# Reading a Charged Rim and a Greasy Helix: A Minibinder on a GIY-YIG Domain

The surface covered by this binder has two characters. Its middle is a stretch of target helix that shows a run of greasy side chains. Around it lies a rim rich in lysine and arginine, with a few acidic residues set among them. A binder here has to bury oily surface in the center and answer a good deal of positive charge at the edges.

The target is a GIY-YIG domain-containing protein from Bacilli, and the sequence shown may be only one domain of it. The binder is an 82-residue minibinder built from helices. Every structure and outcome below was computed by a structure prediction model; none has been tested at the bench.

Target sequence: MIAMNPLIREKLLLLPELPGCYLMEDLSGNVISVGKAKRLKRRVHSYFTGMHHPKTAKLVSEISNFTFIVTSSNVDALILEMHLIKRYRPKFNRLLKDDISSHPD

Starting binder sequence: MSASERALFRFLREKLPGAEADDPEEYRRDLDEYVRSGRLIRALAEKFGLSEEETRRVVRLAAAVAYEEFVERYERRQRAAQ

A model of the two together, with the target as the first chain:
């Protein structure tokens, strides 16, 4: 397990089991990854636990902060994700989208 | 299918939530939420340059394929857990 900075550890406790989007940020405050979740807490916690594919591990090594936005539904989370990706063009969405989407498991 | 419809289908194969549902009944409900949303259909139609009718057809197809694949994986895992 990668050691977490205290800010991330504290923010992980705030995550609800609700749908929404998360925005991963680097040390400079740049949004480096955007994702959607049916359950924000479950999804975001998974980034900071266990073992990851090398490309995901690279993303995790660059995360210094995150924010999240709760939505009223899974549909709204997908729509919001589409807008956030268009707005921020995060560097890891291109790399990780293809890898994550191609795994049938 | 047209090029735009194929692109939408590939997008949906990446975005439909298969890993976050715990069982087929839950996954069916998740998929139905997407299929029934006029708001999502309009957003996808705009993004991919399709009519709403064309978009709805592709979403329904992608959802049907996703559901069958989820059920196959789920049943395989249930047998392996015995």
């Amino acid at each position: 397990m990668i050691a977490m900075n205290p800010l991330i550890r504290e923010k992980l406790l705030l995550l609800p089991e609700l749908p929404g989007c998360y925005l991963m940020e680097d040390l400079s405050g740049n949004v480096i990854s955007v994702g959607k979740a049916k359950r924000l807490k479950r999804r975001v916690h998974s980034y900071f636990t266990g073992m990851h594919h090398p490309k995901t591990a690279k993303l995790v090594s660059e995360i210094s902060n995150f924010t999240f936005i709760v939505t009223s539904s899974n549909v709204d989370a997908l729509i919001l994700e589409m807008h956030l990706i268009k707005r921020y063009r995060p560097k890891f969405n291109r790399l990780l989208k293809d890898d994550i989407s191609s795994h049938p498991d | 299918m047209s090029a735009s419809e194929r692109a939408l289908f590939r997008f949906l194969r990446e975005k439909l939530p298969g890993a976050e549902a715990d069982d087929p009944e839950e996954y069916r409900r998740d998929l139905d939420e997407y299929v029934r949303s006029g708001r999502l259909i309009r957003a996808l139609a705009e993004k991919f340059g399709l009519s709403e009718e064309e978009t709805r057809r592709v979403v329904r197809l992608a959802a049907a394929v996703a559901y069958e694949e989820f059920v196959e994986r789920y049943e395989r895992r249930q047998r392996a857990a015995q």

In the starting model, the target's greasy stripe was Val75, Leu78, Ile79 and Met82. The binder met it with Phe11 from helix 1, Tyr34 from helix 2, and Leu40 and Leu44 from helix 3. Around the edge, the binder's Glu26 and Asp30 faced target Lys38, its Asp22 faced target Arg42, and its Lys15 paired with target Glu81. This design was the first incumbent, the running best against which each variant was compared.

## Helix 4 and the start of helix 2

The first variant changed arginine 73 to valine, in the binder's helix 4. It was predicted to be neutral, and the incumbent stayed. Neither side chain made a steady contact with the target, which probably explains why swapping a long charged residue for a small greasy one mattered so little. The one recorded loss was elsewhere: the binder's Glu33 no longer hydrogen-bonded to the backbone of target Asn74.

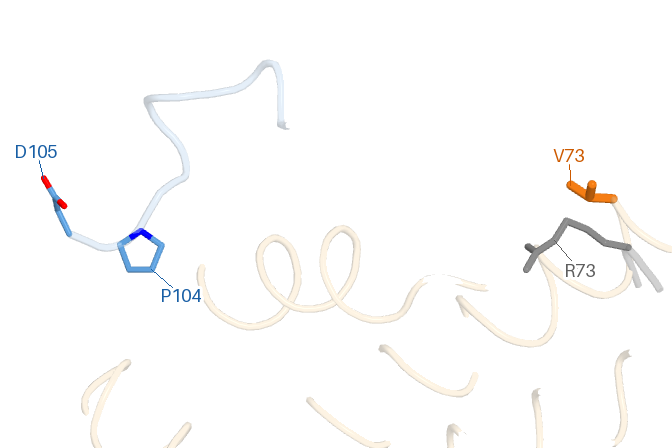
Arginine 73 to valine, with the old side chain in gray, the new one in orange, and target residues Pro104 and Asp105 in blue. Throughout, dashed lines are the polar contacts of just the one model drawn; the description keeps to bonds found in a majority of the models.

Next came glutamate 26 to tyrosine, at the start of helix 2. Predicted binding was far weaker, so the incumbent was kept. Glu26 had formed salt bridges with target Lys38 and Arg39. With tyrosine there, the model could not place the binder reliably, leaving no new contacts to interpret. A likely reason is the lost negative charge: tyrosine is neutral and cannot pair with two basic residues as glutamate does.

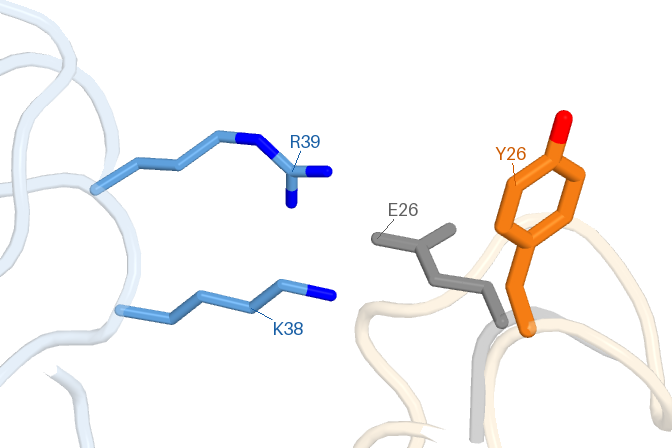
Glutamate 26 to tyrosine, laid onto the earlier design's pose, with target residues Lys38 and Arg39.

## The loop after helix 1 and the edge of helix 3

Proline 17 to glutamine, in the loop after helix 1, was predicted to be beneficial, and this variant became the new incumbent. The contacts do not explain the gain. Pro17 had only grazed target Lys36, and Gln17 touched nothing steadily. Two contacts even disappeared elsewhere: the binder's Glu14 no longer packed against target Lys97, and Glu33 lost its hydrogen bond to the backbone of Asn74.

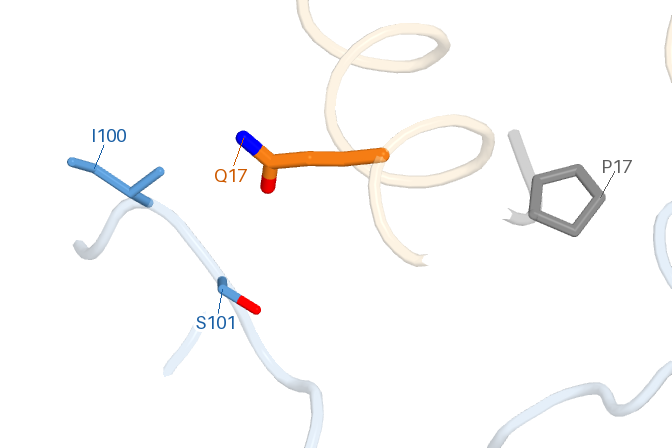
Proline 17 to glutamine, with the old binder laid onto the new pose and target residues Ile100 and Ser101 drawn.

The following variant paired two substitutions, glutamate 20 to methionine in the same loop and arginine 39 to glutamate in helix 3. Together they were predicted to be strongly deleterious, and the incumbent held. Glu20 had hydrogen-bonded through its side chain to the backbone of target Lys38, and through its own backbone to target Arg39. Met20 lost both bonds and only packed among Lys38, Arg42 and Arg43. At the other site, Arg39 had formed a salt bridge with target Asp76, while Glu39 put a like charge near it. Repulsion there is a plausible contributor, but the pair cannot be separated.

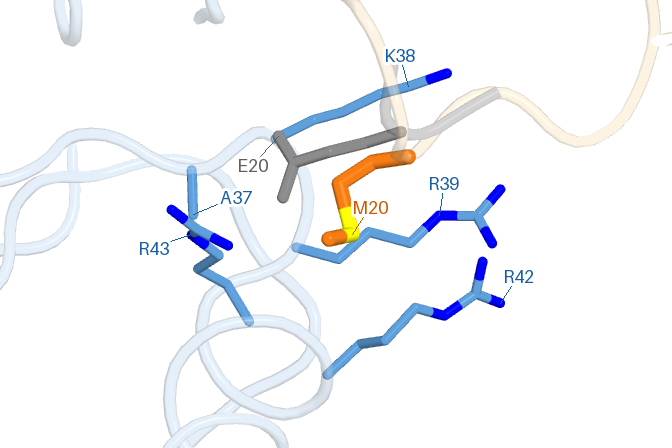
Glutamate 20 to methionine, with target residues Ala37, Lys38, Arg39, Arg42 and Arg43.

Arginine 39 was then changed alone, to phenylalanine. This was expected to hurt, though less severely than the preceding pair, and the incumbent remained. Phe39 still packed on target Ile79, and the neighboring Leu40 gained contact with Ile79 as well. What went missing was the salt bridge with target Asp76. The added greasy contact apparently did not make up for that lost charge pairing.

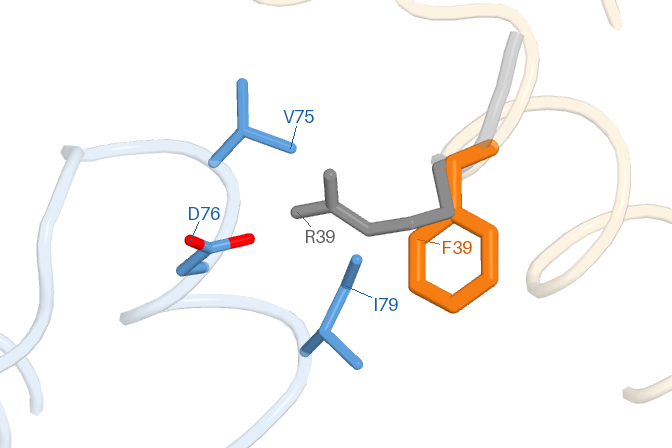
Arginine 39 to phenylalanine, with target residues Val75, Asp76 and Ile79.

## Helix 2 and its greasy neighbors

Another double variant combined glutamine 17 to leucine with aspartate 30 to glutamate, the latter in helix 2. It was predicted to diminish binding greatly, and was not carried forward. Leu17, like Gln17, had no steady target contact. Asp30 had packed on target Lys38 and formed a salt bridge with it; Glu30 merely brushed Lys38 and Asn74. Several neighbors also lost contacts: Lys15 its backbone hydrogen bond to Lys36, Glu33 its hydrogen bond to Asn74, and Tyr34 its packing on Leu78. The longer acid may have fitted less well, but leucine 17 could share the blame.

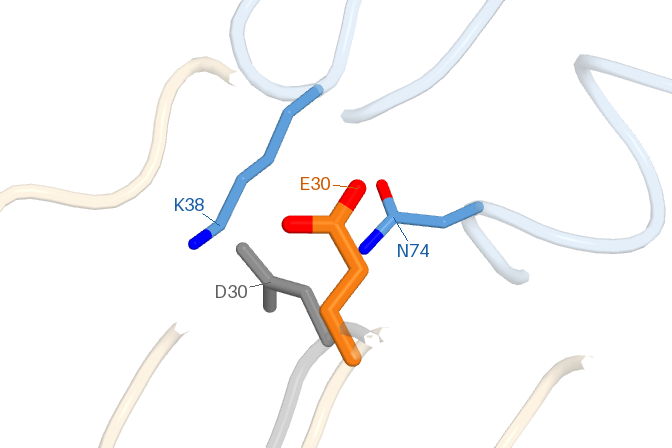
Aspartate 30 to glutamate, with target residues Lys38 and Asn74.

Aspartate 30 to glutamate returned alongside tyrosine 34 to tryptophan, one turn further along helix 2. Predicted binding was again far weaker, and the incumbent stood. This time Glu30 kept the salt bridge with target Lys38 and gained a hydrogen bond to Asn74. Tyr34 had packed across target Asn74, Val75 and Leu78, whereas Trp34 rested on Lys36 and Leu78. The bulkier ring may have sat poorly in the space tyrosine had filled, although the two changes were never separated.

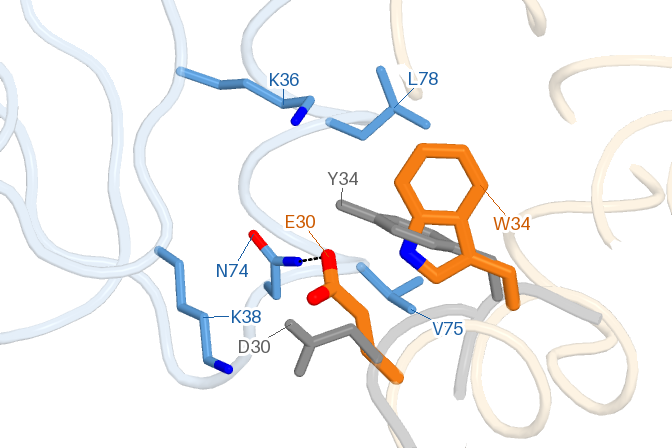
Tyrosine 34 to tryptophan and aspartate 30 to glutamate, with target residues Lys36, Lys38, Asn74, Val75 and Leu78.

Glutamate 26 to glutamine was tested together with leucine 44 to threonine in helix 3. The pair was predicted to be severely deleterious, so nothing changed in the incumbent. The model gave no dependable placement for the complex. Glutamine is close to glutamate in size but lacks its charge, and threonine is smaller and more polar than the leucine that had packed on target Met82. Either loss could have contributed.

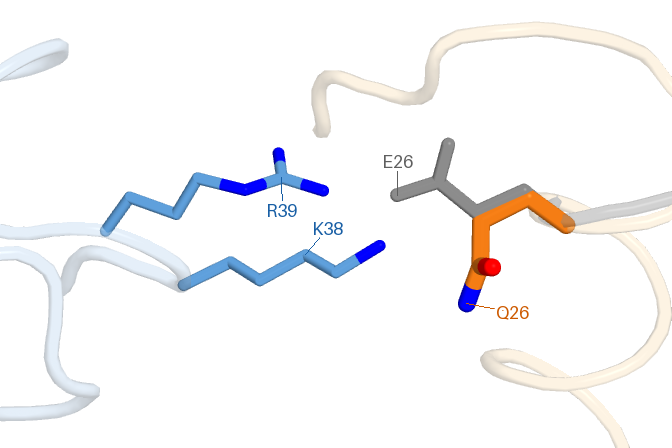
Glutamate 26 to glutamine, laid onto the earlier design's pose, with target residues Lys38 and Arg39.

Tyrosine 34 to lysine came with leucine 40 to valine. It, too, was expected to hurt badly, and the incumbent survived. Once more the binder's position was too uncertain to read contacts from. Lysine would put a flexible positive charge where an aromatic ring had covered Val75 and Leu78, a poor match for greasy surface. Valine's smaller side chain at position 40 may also have mattered.

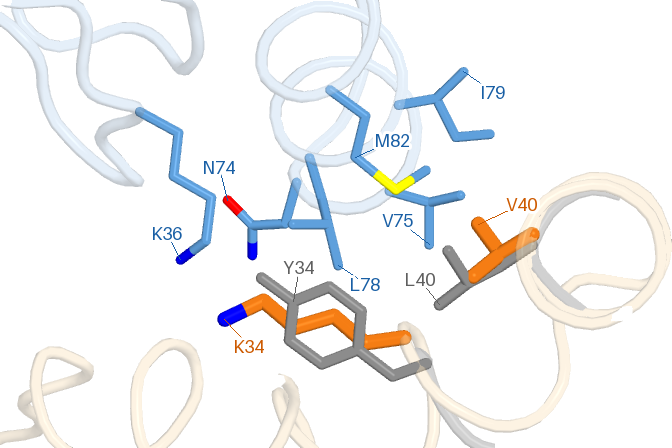
Tyrosine 34 to lysine and leucine 40 to valine, laid onto the earlier design's pose, with target residues Lys36, Asn74, Val75, Leu78, Ile79 and Met82.

Phenylalanine 11 to tryptophan and tyrosine 34 to arginine formed the next pair. Predicted binding was much weaker, and the incumbent was retained. The model again settled on no trustworthy arrangement. Arginine at position 34 raises the same concern as lysine, a charge in place of a ring, but the larger ring at position 11 was not ruled out as a cause.

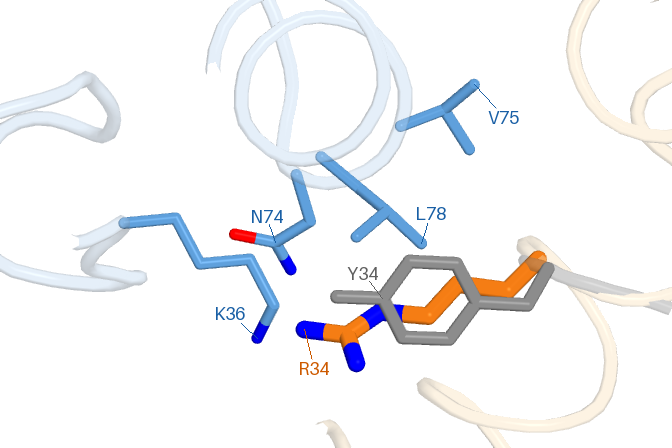
Tyrosine 34 to arginine, laid onto the earlier design's pose, with target residues Lys36, Asn74, Val75 and Leu78.

## Helix 1 and its loop over the basic rim

Glutamate 20 to aspartate was predicted to be neutral, leaving the incumbent in place. Asp20 kept the side-chain hydrogen bond to the backbone of target Lys38 and its own backbone's bond to Arg39. It gave up packing on Ala37 but formed a salt bridge with Arg43. Keeping the acid probably preserved what mattered here, even with a shorter side chain.

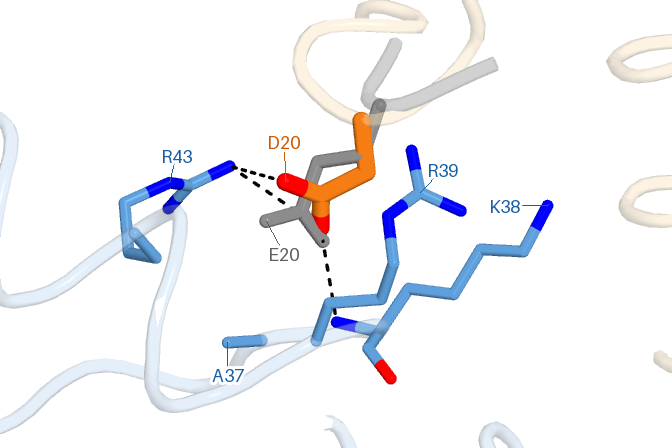
Glutamate 20 to aspartate, with target residues Ala37, Lys38, Arg39 and Arg43.

Two substitutions then arrived together: glutamate 14 to arginine in helix 1, and alanine 21 to glutamate in the loop. The pair was predicted to boost binding, and it became the new incumbent. Ala21 had touched nothing steadily, while Glu21 packed on target Arg39 and Arg42 and formed salt bridges with both. Arg14 packed on target Lys97, where Glu14 had only skimmed His103. The binder also shifted: Phe11 gained Leu78, Asp22 gained salt bridges with Lys38 and Arg39, and Glu20 lost its contacts with Ala37 and Lys38. The new acid among basic residues is an appealing explanation, but neither substitution can be credited alone.

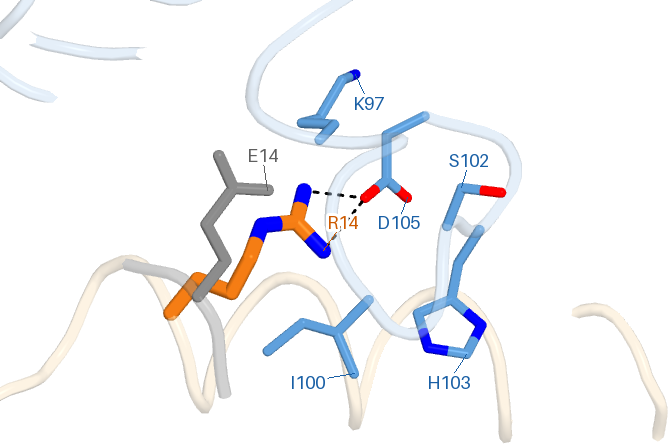
Glutamate 14 to arginine, with target residues Lys97, Ile100, Ser102, His103 and Asp105.

Lysine 15 to leucine, in helix 1, was predicted to be highly deleterious, and the incumbent stayed. Leu15 kept the backbone hydrogen bond to target Lys36 and packed on Leu78 and Met82. It could not, however, keep lysine's salt bridge with target Glu81, and that is the likeliest cost. The pose moved as well, and Phe11 lost its packing on Leu78.

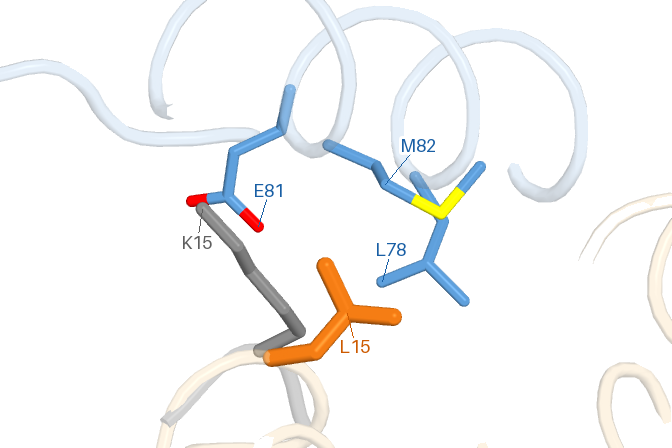
Lysine 15 to leucine, with the old binder laid onto the new pose and target residues Leu78, Glu81 and Met82.

Phenylalanine 11 to tyrosine made essentially no predicted difference, so the incumbent was unchanged. Phe11 had packed on target Leu78, Met82 and Asp105; Tyr11 made only light contact with Leu78, Glu81 and Met82. The thinner contacts would suggest a loss, so they do not account for the even result.

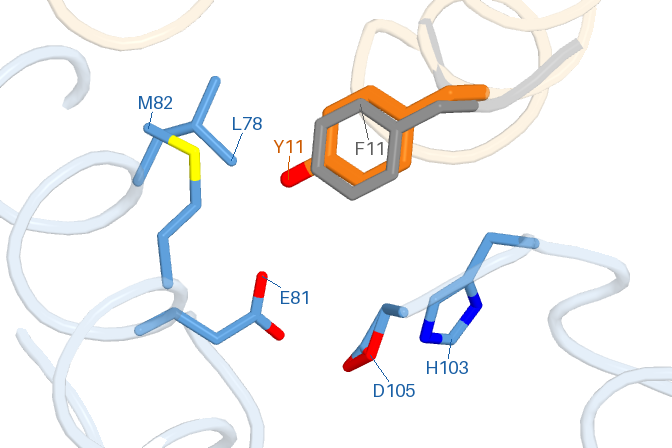
Phenylalanine 11 to tyrosine, with target residues Leu78, Glu81, Met82, His103 and Asp105.

Glutamate 21 to isoleucine was expected to hurt, and the incumbent kept its place. Ile21 packed on target Lys38 but had no charge to offer Arg39 and Arg42, which had both been paired with Glu21. Asp22 also lost its salt bridges with Lys38 and Arg39. Glu20 recovered its side-chain bond to the backbone of Lys38, evidently without making up the difference.

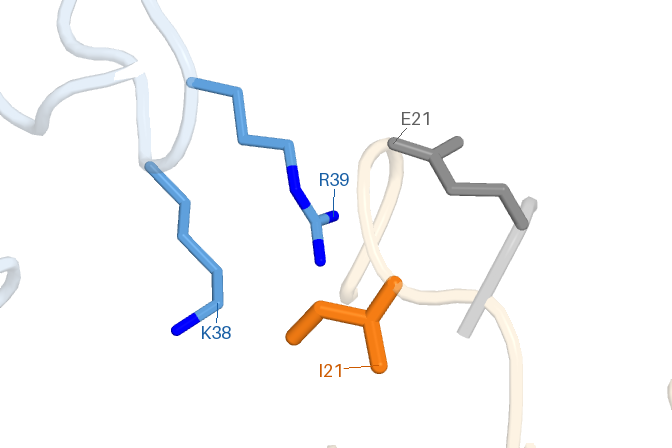
Glutamate 21 to isoleucine, with the old binder laid onto the new pose and target residues Lys38 and Arg39.

## The greasy center

Leucine 40 to alanine, in helix 3, gave weaker predicted binding and was not adopted. Leu40 had packed on target Leu78 and Ile79, while Ala40 just reached Val75 and Ile79. Its smaller side chain probably left greasy surface less well covered. New packing by Glu33 on Val75 and by Lys47 on Met82 did not offset this.

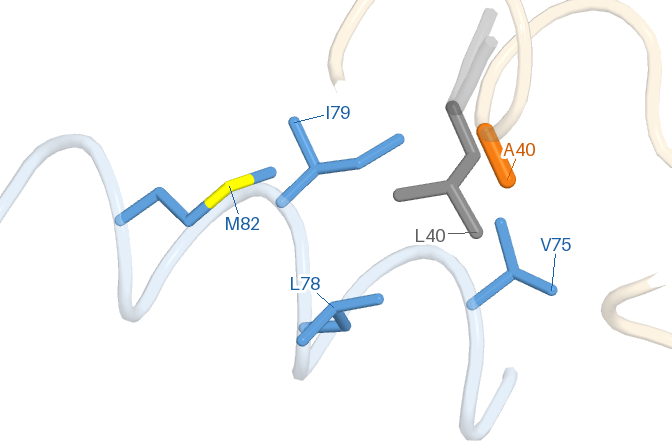
Leucine 40 to alanine, with target residues Val75, Leu78, Ile79 and Met82.

Tyrosine 34 to glutamate, tested alone, was predicted to be strongly deleterious, and the incumbent remained. Glu34 still packed on target Val75 but lost Asn74 and Leu78, and the pose shifted. A charged side chain is a poor substitute for an aromatic ring over this greasy patch, which likely explains much of the drop.

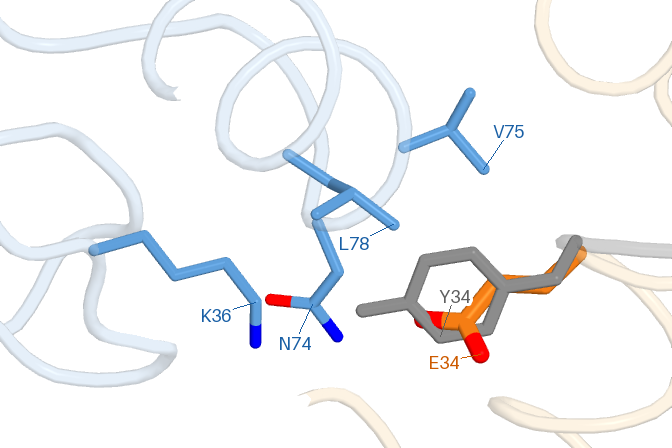
Tyrosine 34 to glutamate, with target residues Lys36, Asn74, Val75 and Leu78.

The overall best was therefore the start plus proline 17 to glutamine, glutamate 14 to arginine and alanine 21 to glutamate, with far stronger predicted binding than the original.

Final binder sequence: MSASERALFRFLRRKLQGAEEDDPEEYRRDLDEYVRSGRLIRALAEKFGLSEEETRRVVRLAAAVAYEEFVERYERRQRAAQ

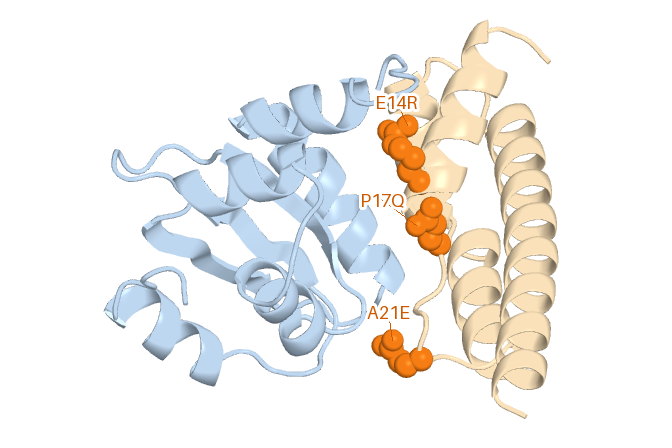
The whole final complex, with the target in pale blue, the binder in pale orange, and the side chains that differ from the start as orange spheres.

## What this target wants from a binder

The predictions favor a greasy center. Position 34 appears to want tyrosine: glutamate alone was strongly unfavorable, and tryptophan, lysine and arginine all fared badly, though each came with a partner. Position 40 favors leucine over alanine, with valine less certain because it was paired. Position 11 accepted phenylalanine or tyrosine equally.

At the basic rim, acids are favored. Glutamate 26 looks important for facing Lys38 and Arg39, and glutamate 21 did better than isoleucine beside Arg39 and Arg42. Position 20 tolerated either acid. Aspartate 30 pairs with Lys38, but its replacement by glutamate was never tested alone.

The target's own acids call for the reverse: lysine 15 for Glu81 and arginine 39 for Asp76. Trading either for a greasy residue was unfavorable even where packing survived. Glutamine 17 helped for reasons the contacts leave open, and arginine 14 has support only in company with glutamate 21. Above all, the predictions advise against putting charge over the greasy helix, or giving up a well-placed charge at the rim for oily contact.